User: What surface does this minibinder cover on the T9SS type A sorting domain-containing protein from Maribacter dokdonensis?

Target: MVVYPNPAVDDTSVSFDLPTTVGAIQIFDVTGRLVQTIKGGPIDDRGLPISVRDMPEGVYFVKTTDTAGVEFQQKMLIQRQ

Starting binder: SYEMFKGLFFTEKEFKLMLKQLEKAYLAEVKGNEKISKKIKKKLDKFATKIKNGEATGESFMKLAEELIELANQQ

Co-folded model of the target and the binder:
Amino acid sequence: MVVYPNPAVDDTSVSFDLPTTVGAIQIFDVTGRLVQTIKGGPIDDRGLPISVRDMPEGVYFVKTTDTAGVEFQQKMLIQRQ
Amino acid sequence: SYEMFKGLFFTEKEFKLMLKQLEKAYLAEVKGNEKISKKIKKKLDKFATKIKNGEATGESFMKLAEELIELANQQ
């Protein structure tokens, strides 16, 4: 699972090198609080767009699970100048 | 939680941002409790020194976050 761009400003995407079907994509802050949930589905290397425009600068964690129960997690940095 | 930080690497810049995120979240939560706010600020300042000295790790940040959660629950 790839989160790009990372750092993000207003938008990013979640992609997979191989076509992967996932459940809800959850974004957590450093306190462990859920700050966004995105509907999952089939995702490939073209990616699923995610808006982070309403999220403050910082480090976040993007989590999802595929239909086989495999968990994916990625660090995401939001940085605005 | 512990699992989010396990096996991850963070830059000094990322640790500074993460520390600001904790400060904003927990000082706002304990607003009006000066005793607990002072304890939280002290722990944040100690960790800022770890970042500056290159001693910060994902594990040490997670322990800080757990300590701040526990302090916030005492109000």
């Amino acid at each position: 699972m790839v989160v790009y761009p990372n750092p993000a400003v207003d938008d990013t995407s979640v992609s997979f090198d191989l076509p992967t079907t996932v459940g809800a994509i959850q974004i957590f802050d450093v306190t462990g609080r859920l700050v966004q949930t995105i509907k999952g589905g089939p995702i490939d290397d073209r990616g699923l767009p995610i808006s982070v425009r309403d999220m403050p600068e910082g480090v976040y964690f993007v989590k999802t699970t595929d239909t086989a129960g495999v968990e994916f997690q990625q660090k995401m940095l939001i940085q605005r100048q | 939680s512990y699992e989010m930080f396990k096996g991850l690497f963070f830059t000094e810049k990322e640790f500074k941002l993460m520390l600001k995120q904790l400060e904003k979240a927990y000082l706002a939560e304990v607003k009006g409790n000066e005793k607990i706010s002072k304890k939280i600020k002290k722990k944040l300042d100690k960790f800022a020194t770890k970042i500056k000295n290159g001693e910060a790790t994902g594990e040490s940040f997670m322990k800080l976050a757990e300590e701040l959660i526990e302090l916030a629950n005492q109000q």

Advisor: It lies across several strands and a neighbouring loop. Target Phe28, Val30, Val59 and Phe61 offer nonpolar surface, with Gln73, Lys75 and Gln79 alongside. All structures and binding effects here are computed, not measured, and may be mistaken.

User: What is the impact of changing binder Phe5 to Ile, Phe9 to Leu and Glu14 to Arg?

Advisor: Predicted binding drops sharply, with no reliable pose. Originally, Phe5 in helix 1 touches target Val30 and Phe61, while the backbone of loop residue Phe9 hydrogen-bonds to target Lys75. Glu14 in helix 2 forms a salt bridge with that lysine, which Arg might repel, though no change is isolated.

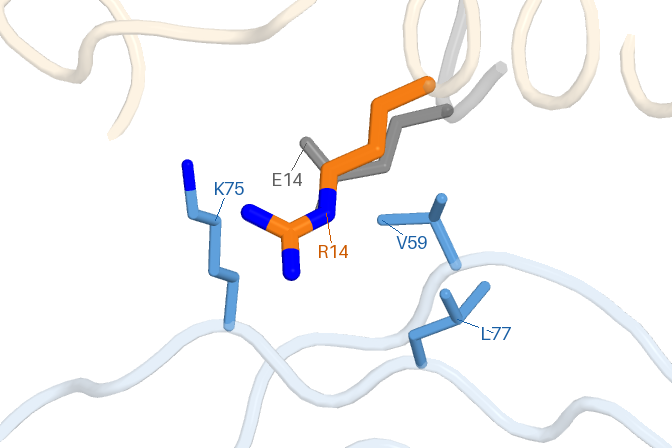
Glu14 to Arg near target Val59, Lys75 and Leu77, with the old side chain gray, the new orange and the target blue. Here and below, any dashes link polar atoms that lie close in one sampled model; the text goes by what most predictions agree on, which may be fewer bonds.

User: Does Tyr2 to Asn gain or lose affinity?

Advisor: Neither; predicted affinity is about unchanged. Neither side chain holds steady target contact from this loop. The starting binder remains the working design.

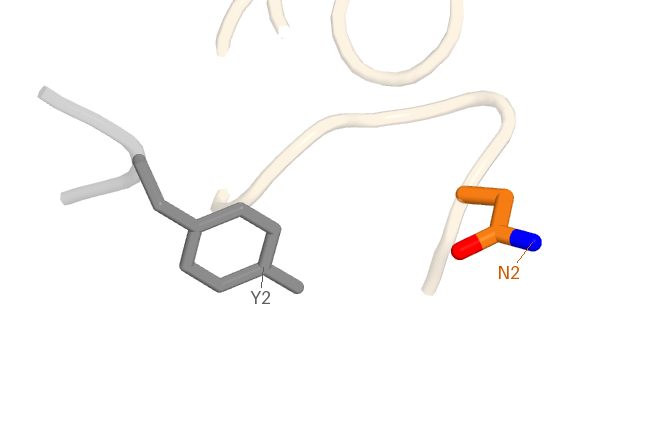
Tyr2 to Asn, with the old binder overlaid on the new pose and no target residue nearby.

User: Any binding penalty from Phe10 to Trp, Glu14 to Met and Ala25 to Asp?

Advisor: Yes, a large predicted one, and placement becomes uncertain. Loop residue Phe10 normally rests on target Phe61 and Lys75, and Ala25 in helix 2 grazes target Thr31. Met cannot form the salt bridge, which may contribute.

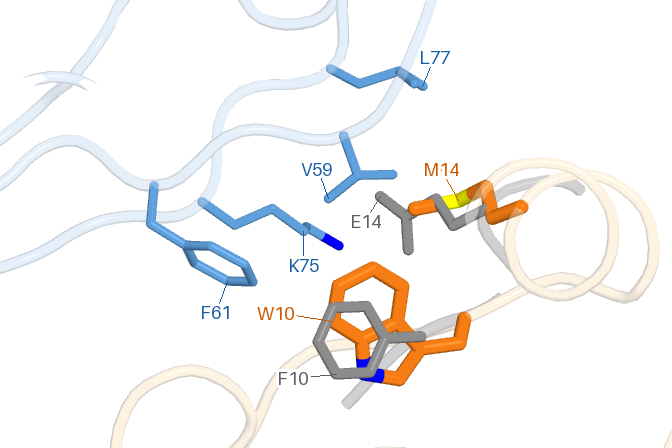
Phe10 to Trp and Glu14 to Met near target Val59, Phe61 and Lys75.

User: How does Phe10 to Trp alone affect binding?

Advisor: Modelled binding weakens. Trp keeps Phe10's contacts and adds target Val59, but binder Glu14 loses Val59 and binder Phe5 loses target Val30. The larger ring probably crowds its neighbours.

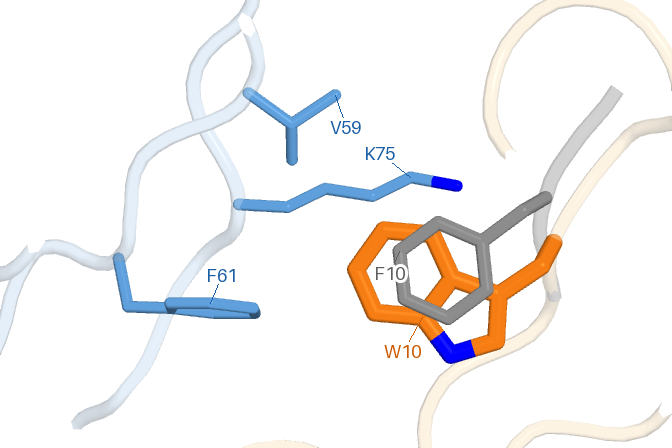
Phe10 to Trp beside target Val59, Phe61 and Lys75.

User: Is affinity gained or lost with Phe5 to Val, Glu14 to Trp and Gln21 to Thr?

Advisor: Much is lost in the prediction, which finds no dependable arrangement. Gln21 in helix 2 normally lies against target Val30, Gly58 and Val59, hydrogen-bonding to Val59's backbone. Thr may be too short for that, but the Phe5 ring and salt bridge also go.

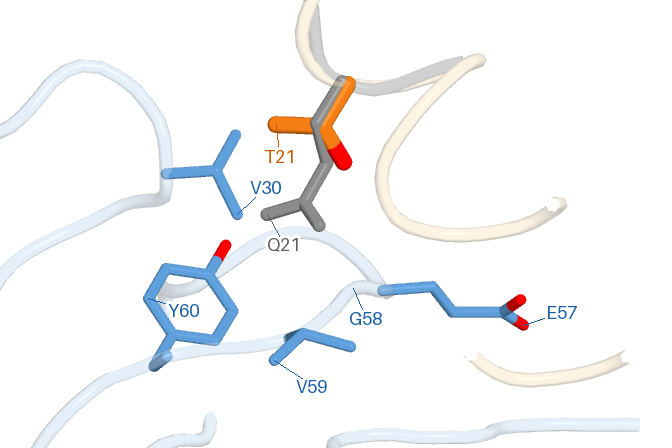
Gln21 to Thr, overlaid on the earlier pose, near target Val30, Gly58 and Val59.

User: Any penalty from Leu8 to Phe?

Advisor: None; it's a predicted bonus. In this loop, Leu touches only target Phe61, whereas Phe also reaches Gln73, Gln74 and Lys75. The broad ring seems to cover more of the strands. This becomes the working design.

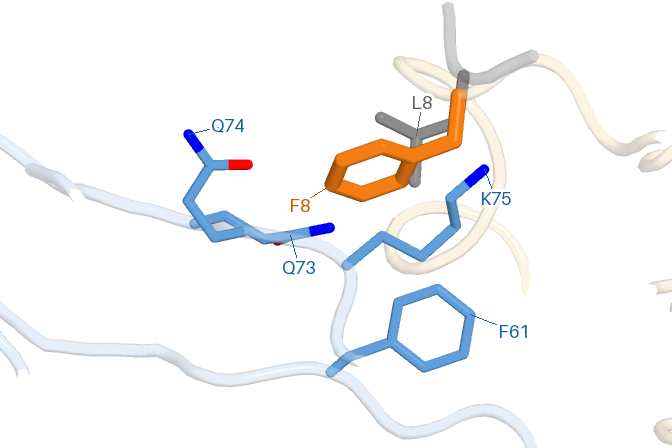
Leu8 to Phe beside target Phe61, Gln73, Gln74 and Lys75.

User: What do Phe5 to Tyr, Phe10 to Met and Lys13 to Met do?

Advisor: Computed binding strength decreases. Tyr5 adds a hydrogen bond to target Val30's backbone, and Met10 keeps the same partners, but Met13 in helix 2 loses the hydrogen bond to target Gln79. Which change costs most is unclear.

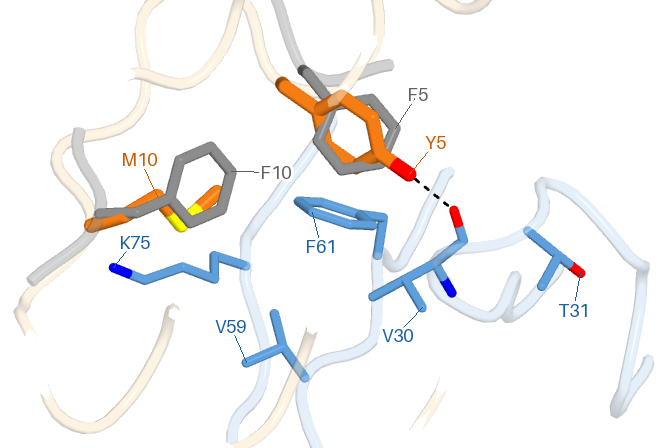
Phe5 to Tyr and Phe10 to Met near target Val30, Phe61 and Lys75.

User: Does changing the binder's own Phe61 to Lys gain or lose affinity?

Advisor: It loses heavily, as modelled. This helix 4 residue trades packing against target Val30 for a hydrogen bond to its backbone, and binder Met4, Lys13 and Gln21 lose interactions. A charge beside this nonpolar patch may unsettle the interface.

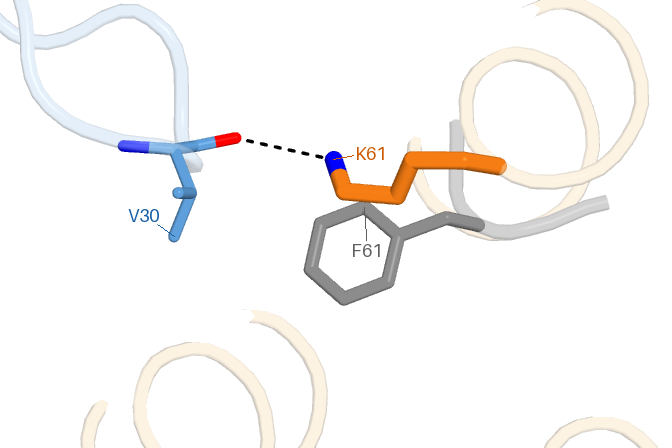
Binder Phe61 to Lys beside target Val30.

User: Is there a penalty for Met4 to Phe, Gly7 to Gln and Phe9 to Glu?

Advisor: No, a predicted bonus, and all are carried forward. In helix 1, Phe4 keeps target Phe28 and Phe61 and gains packing with Lys63 and Gln73, while giving up Gly32 and a backbone hydrogen bond to Gln73. Gln7 now hydrogen-bonds to Gln73, where Gly had no steady contact. Glu9 retains the backbone bond to target Lys75. The credit cannot be divided.

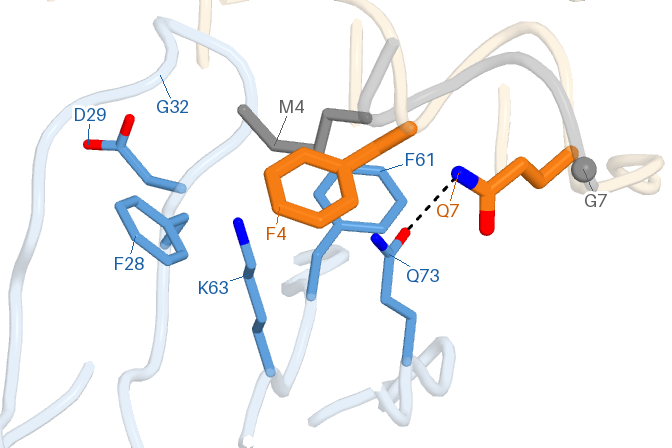
Met4 to Phe and Gly7 to Gln near target Phe28, Phe61, Lys63 and Gln73.

User: What is the impact of Gln7 to Ile, Leu22 to Ile and binder Phe61 to Val?

Advisor: Predicted binding is essentially unaffected, so the working design stays. Ile7 loses the hydrogen bond to target Gln73, Ile22 in helix 2 only brushes target Val30, and Val61 no longer holds it. These contacts look dispensable, suggesting that Lys61's problem is more than the missing ring.

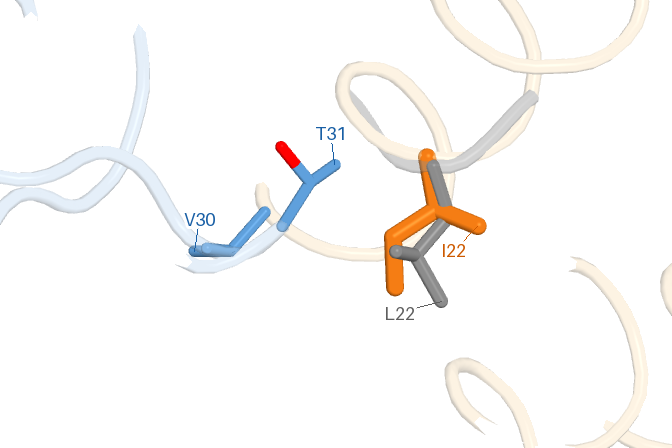
Leu22 to Ile near target Val30 and Thr31.

User: Is Met62 to Gly a gain or a loss?

Advisor: A computed gain, and it joins the working design. Neither residue steadily touches the target from helix 4, and binder Phe4 loses target Phe28, so the contacts don't explain it.

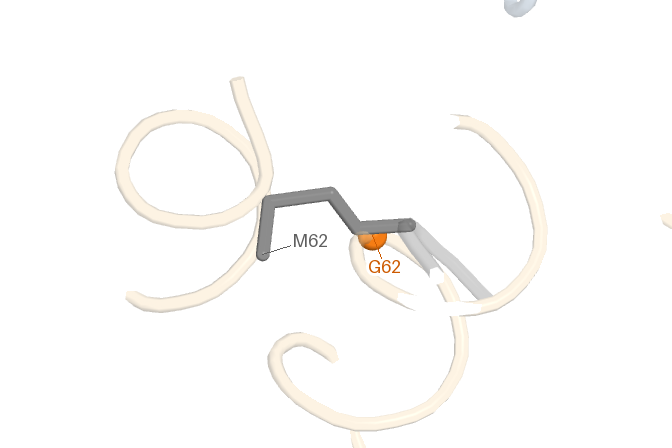
Met62 to Gly, with no target residue close enough to draw.

User: Any penalty from Phe5 to Trp, Met18 to Tyr and Tyr26 to Ser?

Advisor: Yes, a severe predicted one, with no convincing docking. In helix 2, Met18 normally sits against target Val30 and Val59, and Tyr26 against Thr31. Bigger rings at 5 and 18 could both crowd target Val30.

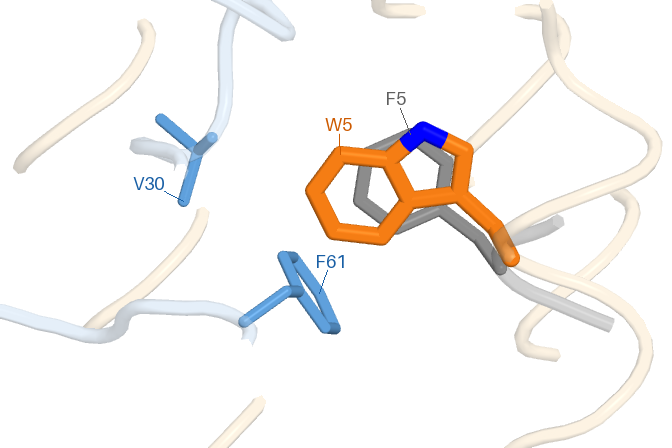
Phe5 to Trp near target Val30 and Phe61.

User: How do Tyr2 to Asn, Ala28 to Glu and Asp45 to Glu affect binding?

Advisor: Expected strength hardly moves. These positions, in a loop, helix 2 and helix 3, make no steady target contact before or after, although binder Phe8 slips off target Gln74. They aren't kept.

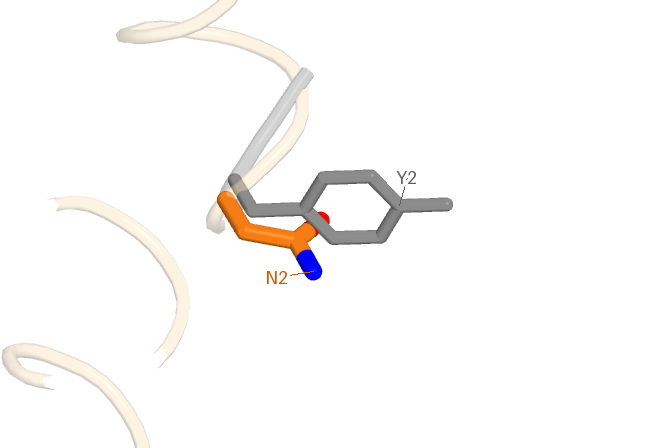
Tyr2 to Asn, with no target residue in drawing range.

User: Does Ser37 to Ala gain or lose affinity?

Advisor: Neither, by prediction. This helix 3 position stays off the interface either way, and Ser remains.

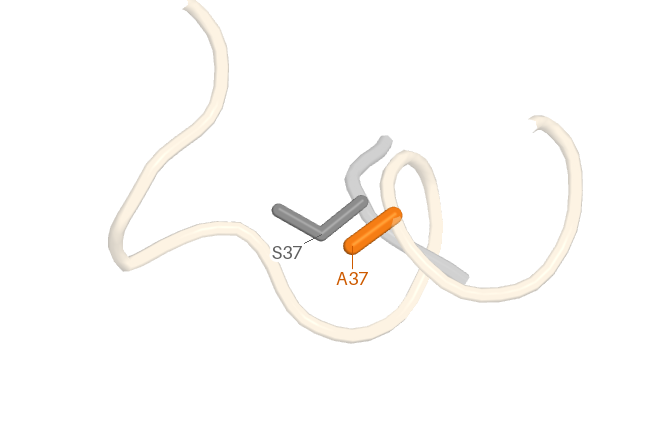
Ser37 to Ala, with no target residue nearby.

User: Any penalty from Phe5 to Met, Glu9 to Arg and Ala25 to Val?

Advisor: Yes, a modelled penalty. Met5 loses target Val30 and binder Phe4 loses target Lys63, while Arg9 keeps its backbone bond. Binder Val25, Leu22 and Tyr2 gain contacts on the target's Val30–Thr31 loop, apparently without compensating.

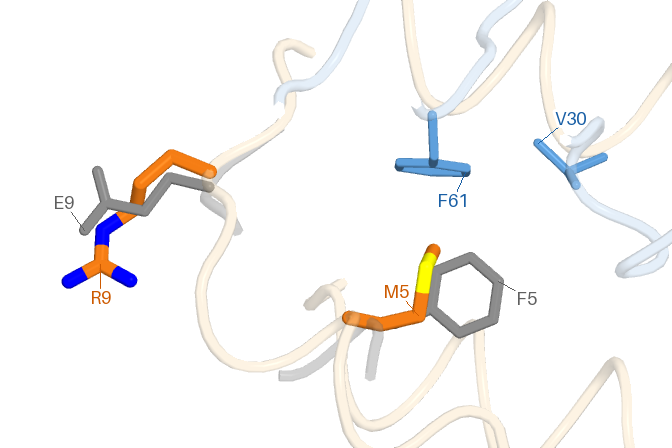
Phe5 to Met and Glu9 to Arg, with target Val30 and Phe61.

User: What is the impact of Tyr2 to Asn, Leu17 to Phe and Phe47 to Met?

Advisor: Predicted binding strengthens, and all enter the working design. Leu17 in helix 2 only skims target Leu77, whereas Phe lies against Glu57, Gly58, Leu77 and Gln79. Binder Phe4 regains target Phe28, and binder Phe61 leaves target Val30. Positions 2 and 47 make no steady contact, so Phe17's wider coverage is the likeliest cause, though it isn't isolated.

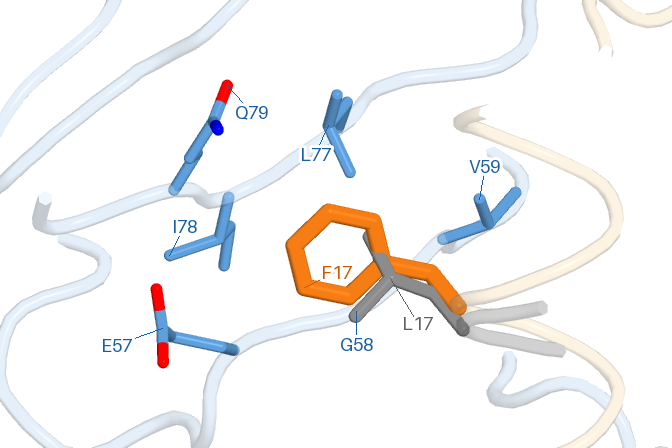
Leu17 to Phe beside target Glu57, Gly58, Leu77 and Gln79.

User: Does Met18 to Ser gain or lose affinity?

Advisor: It loses predicted affinity. Ser scarcely reaches target Val30 and Val59, probably leaving a gap that Met fills, although binder Leu22 picks up target Thr31.

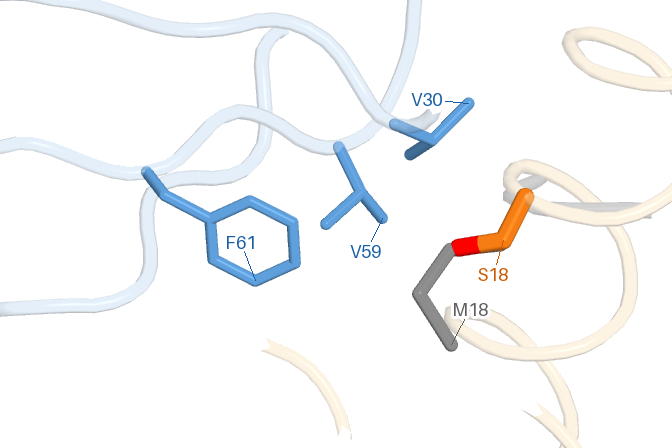
Met18 to Ser near target Val30, Val59 and Phe61.

User: Any penalty from Phe4 to Ile, Phe5 to Asn and Glu9 to Asp?

Advisor: Yes, a large computed one. Ile4 loses target Phe28 and Gln73, Asn5 swaps packing on target Val30 for a hydrogen bond to its backbone, and Asp9 keeps its backbone bond. Removing both rings plausibly strips away too much nonpolar coverage.

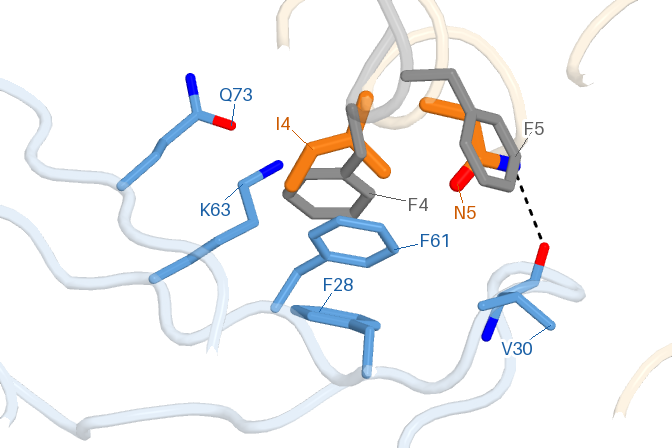
Phe4 to Ile and Phe5 to Asn near target Phe28, Val30, Phe61 and Gln73.

User: What does Met18 to Tyr do alone?

Advisor: Predicted binding falls steeply, and no trustworthy pose emerges. With Ser apparently too small and Tyr too bulky, the space by target Val30 and Val59 seems to suit a flexible, medium-sized nonpolar chain.

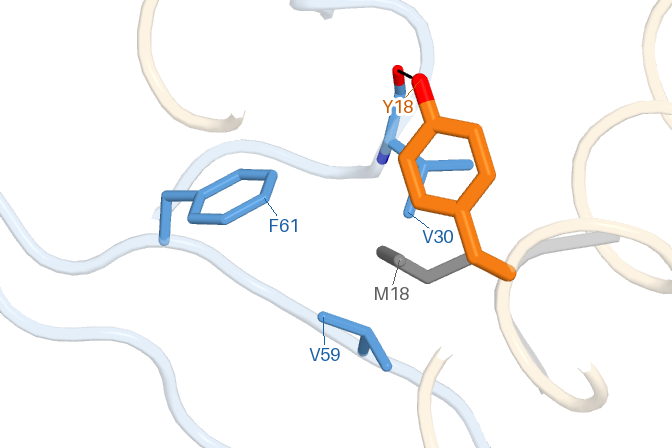
Met18 to Tyr near target Val30, Val59 and Phe61.

User: Which candidate is best overall, and what does this target want?

Advisor: The best combines Tyr2 to Asn, Met4 to Phe, Gly7 to Gln, Leu8 to Phe, Phe9 to Glu, Leu17 to Phe, Phe47 to Met and Met62 to Gly. It is predicted to bind far better than the start, with a confidently modelled interface.

Final binder: SNEFFKQFEFTEKEFKFMLKQLEKAYLAEVKGNEKISKKIKKKLDKMATKIKNGEATGESFGKLAEELIELANQQ

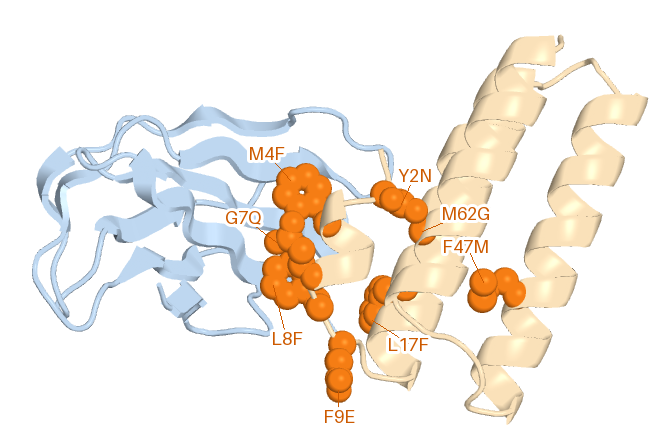
The final complex, with the target pale blue, the binder pale orange and changed side chains as orange spheres.

The predictions favor Phe at binder positions 4, 5, 8 and 10 around target Phe61, and at 17 by target Leu77. Evidence is most direct for 8 and 10, since the others change only in groups. They also favor Met18 against target Val30 and Val59 and, less certainly, Glu14 paired with target Lys75 and Gln21 bonded to Val59's backbone. Position 9 bonds through its backbone and keeps that bond with varied side chains. They disfavor Trp at 10, Ser or Tyr at 18 and Lys at binder 61, and extra hydrogen bonds to target Val30's backbone are no guarantee of improvement.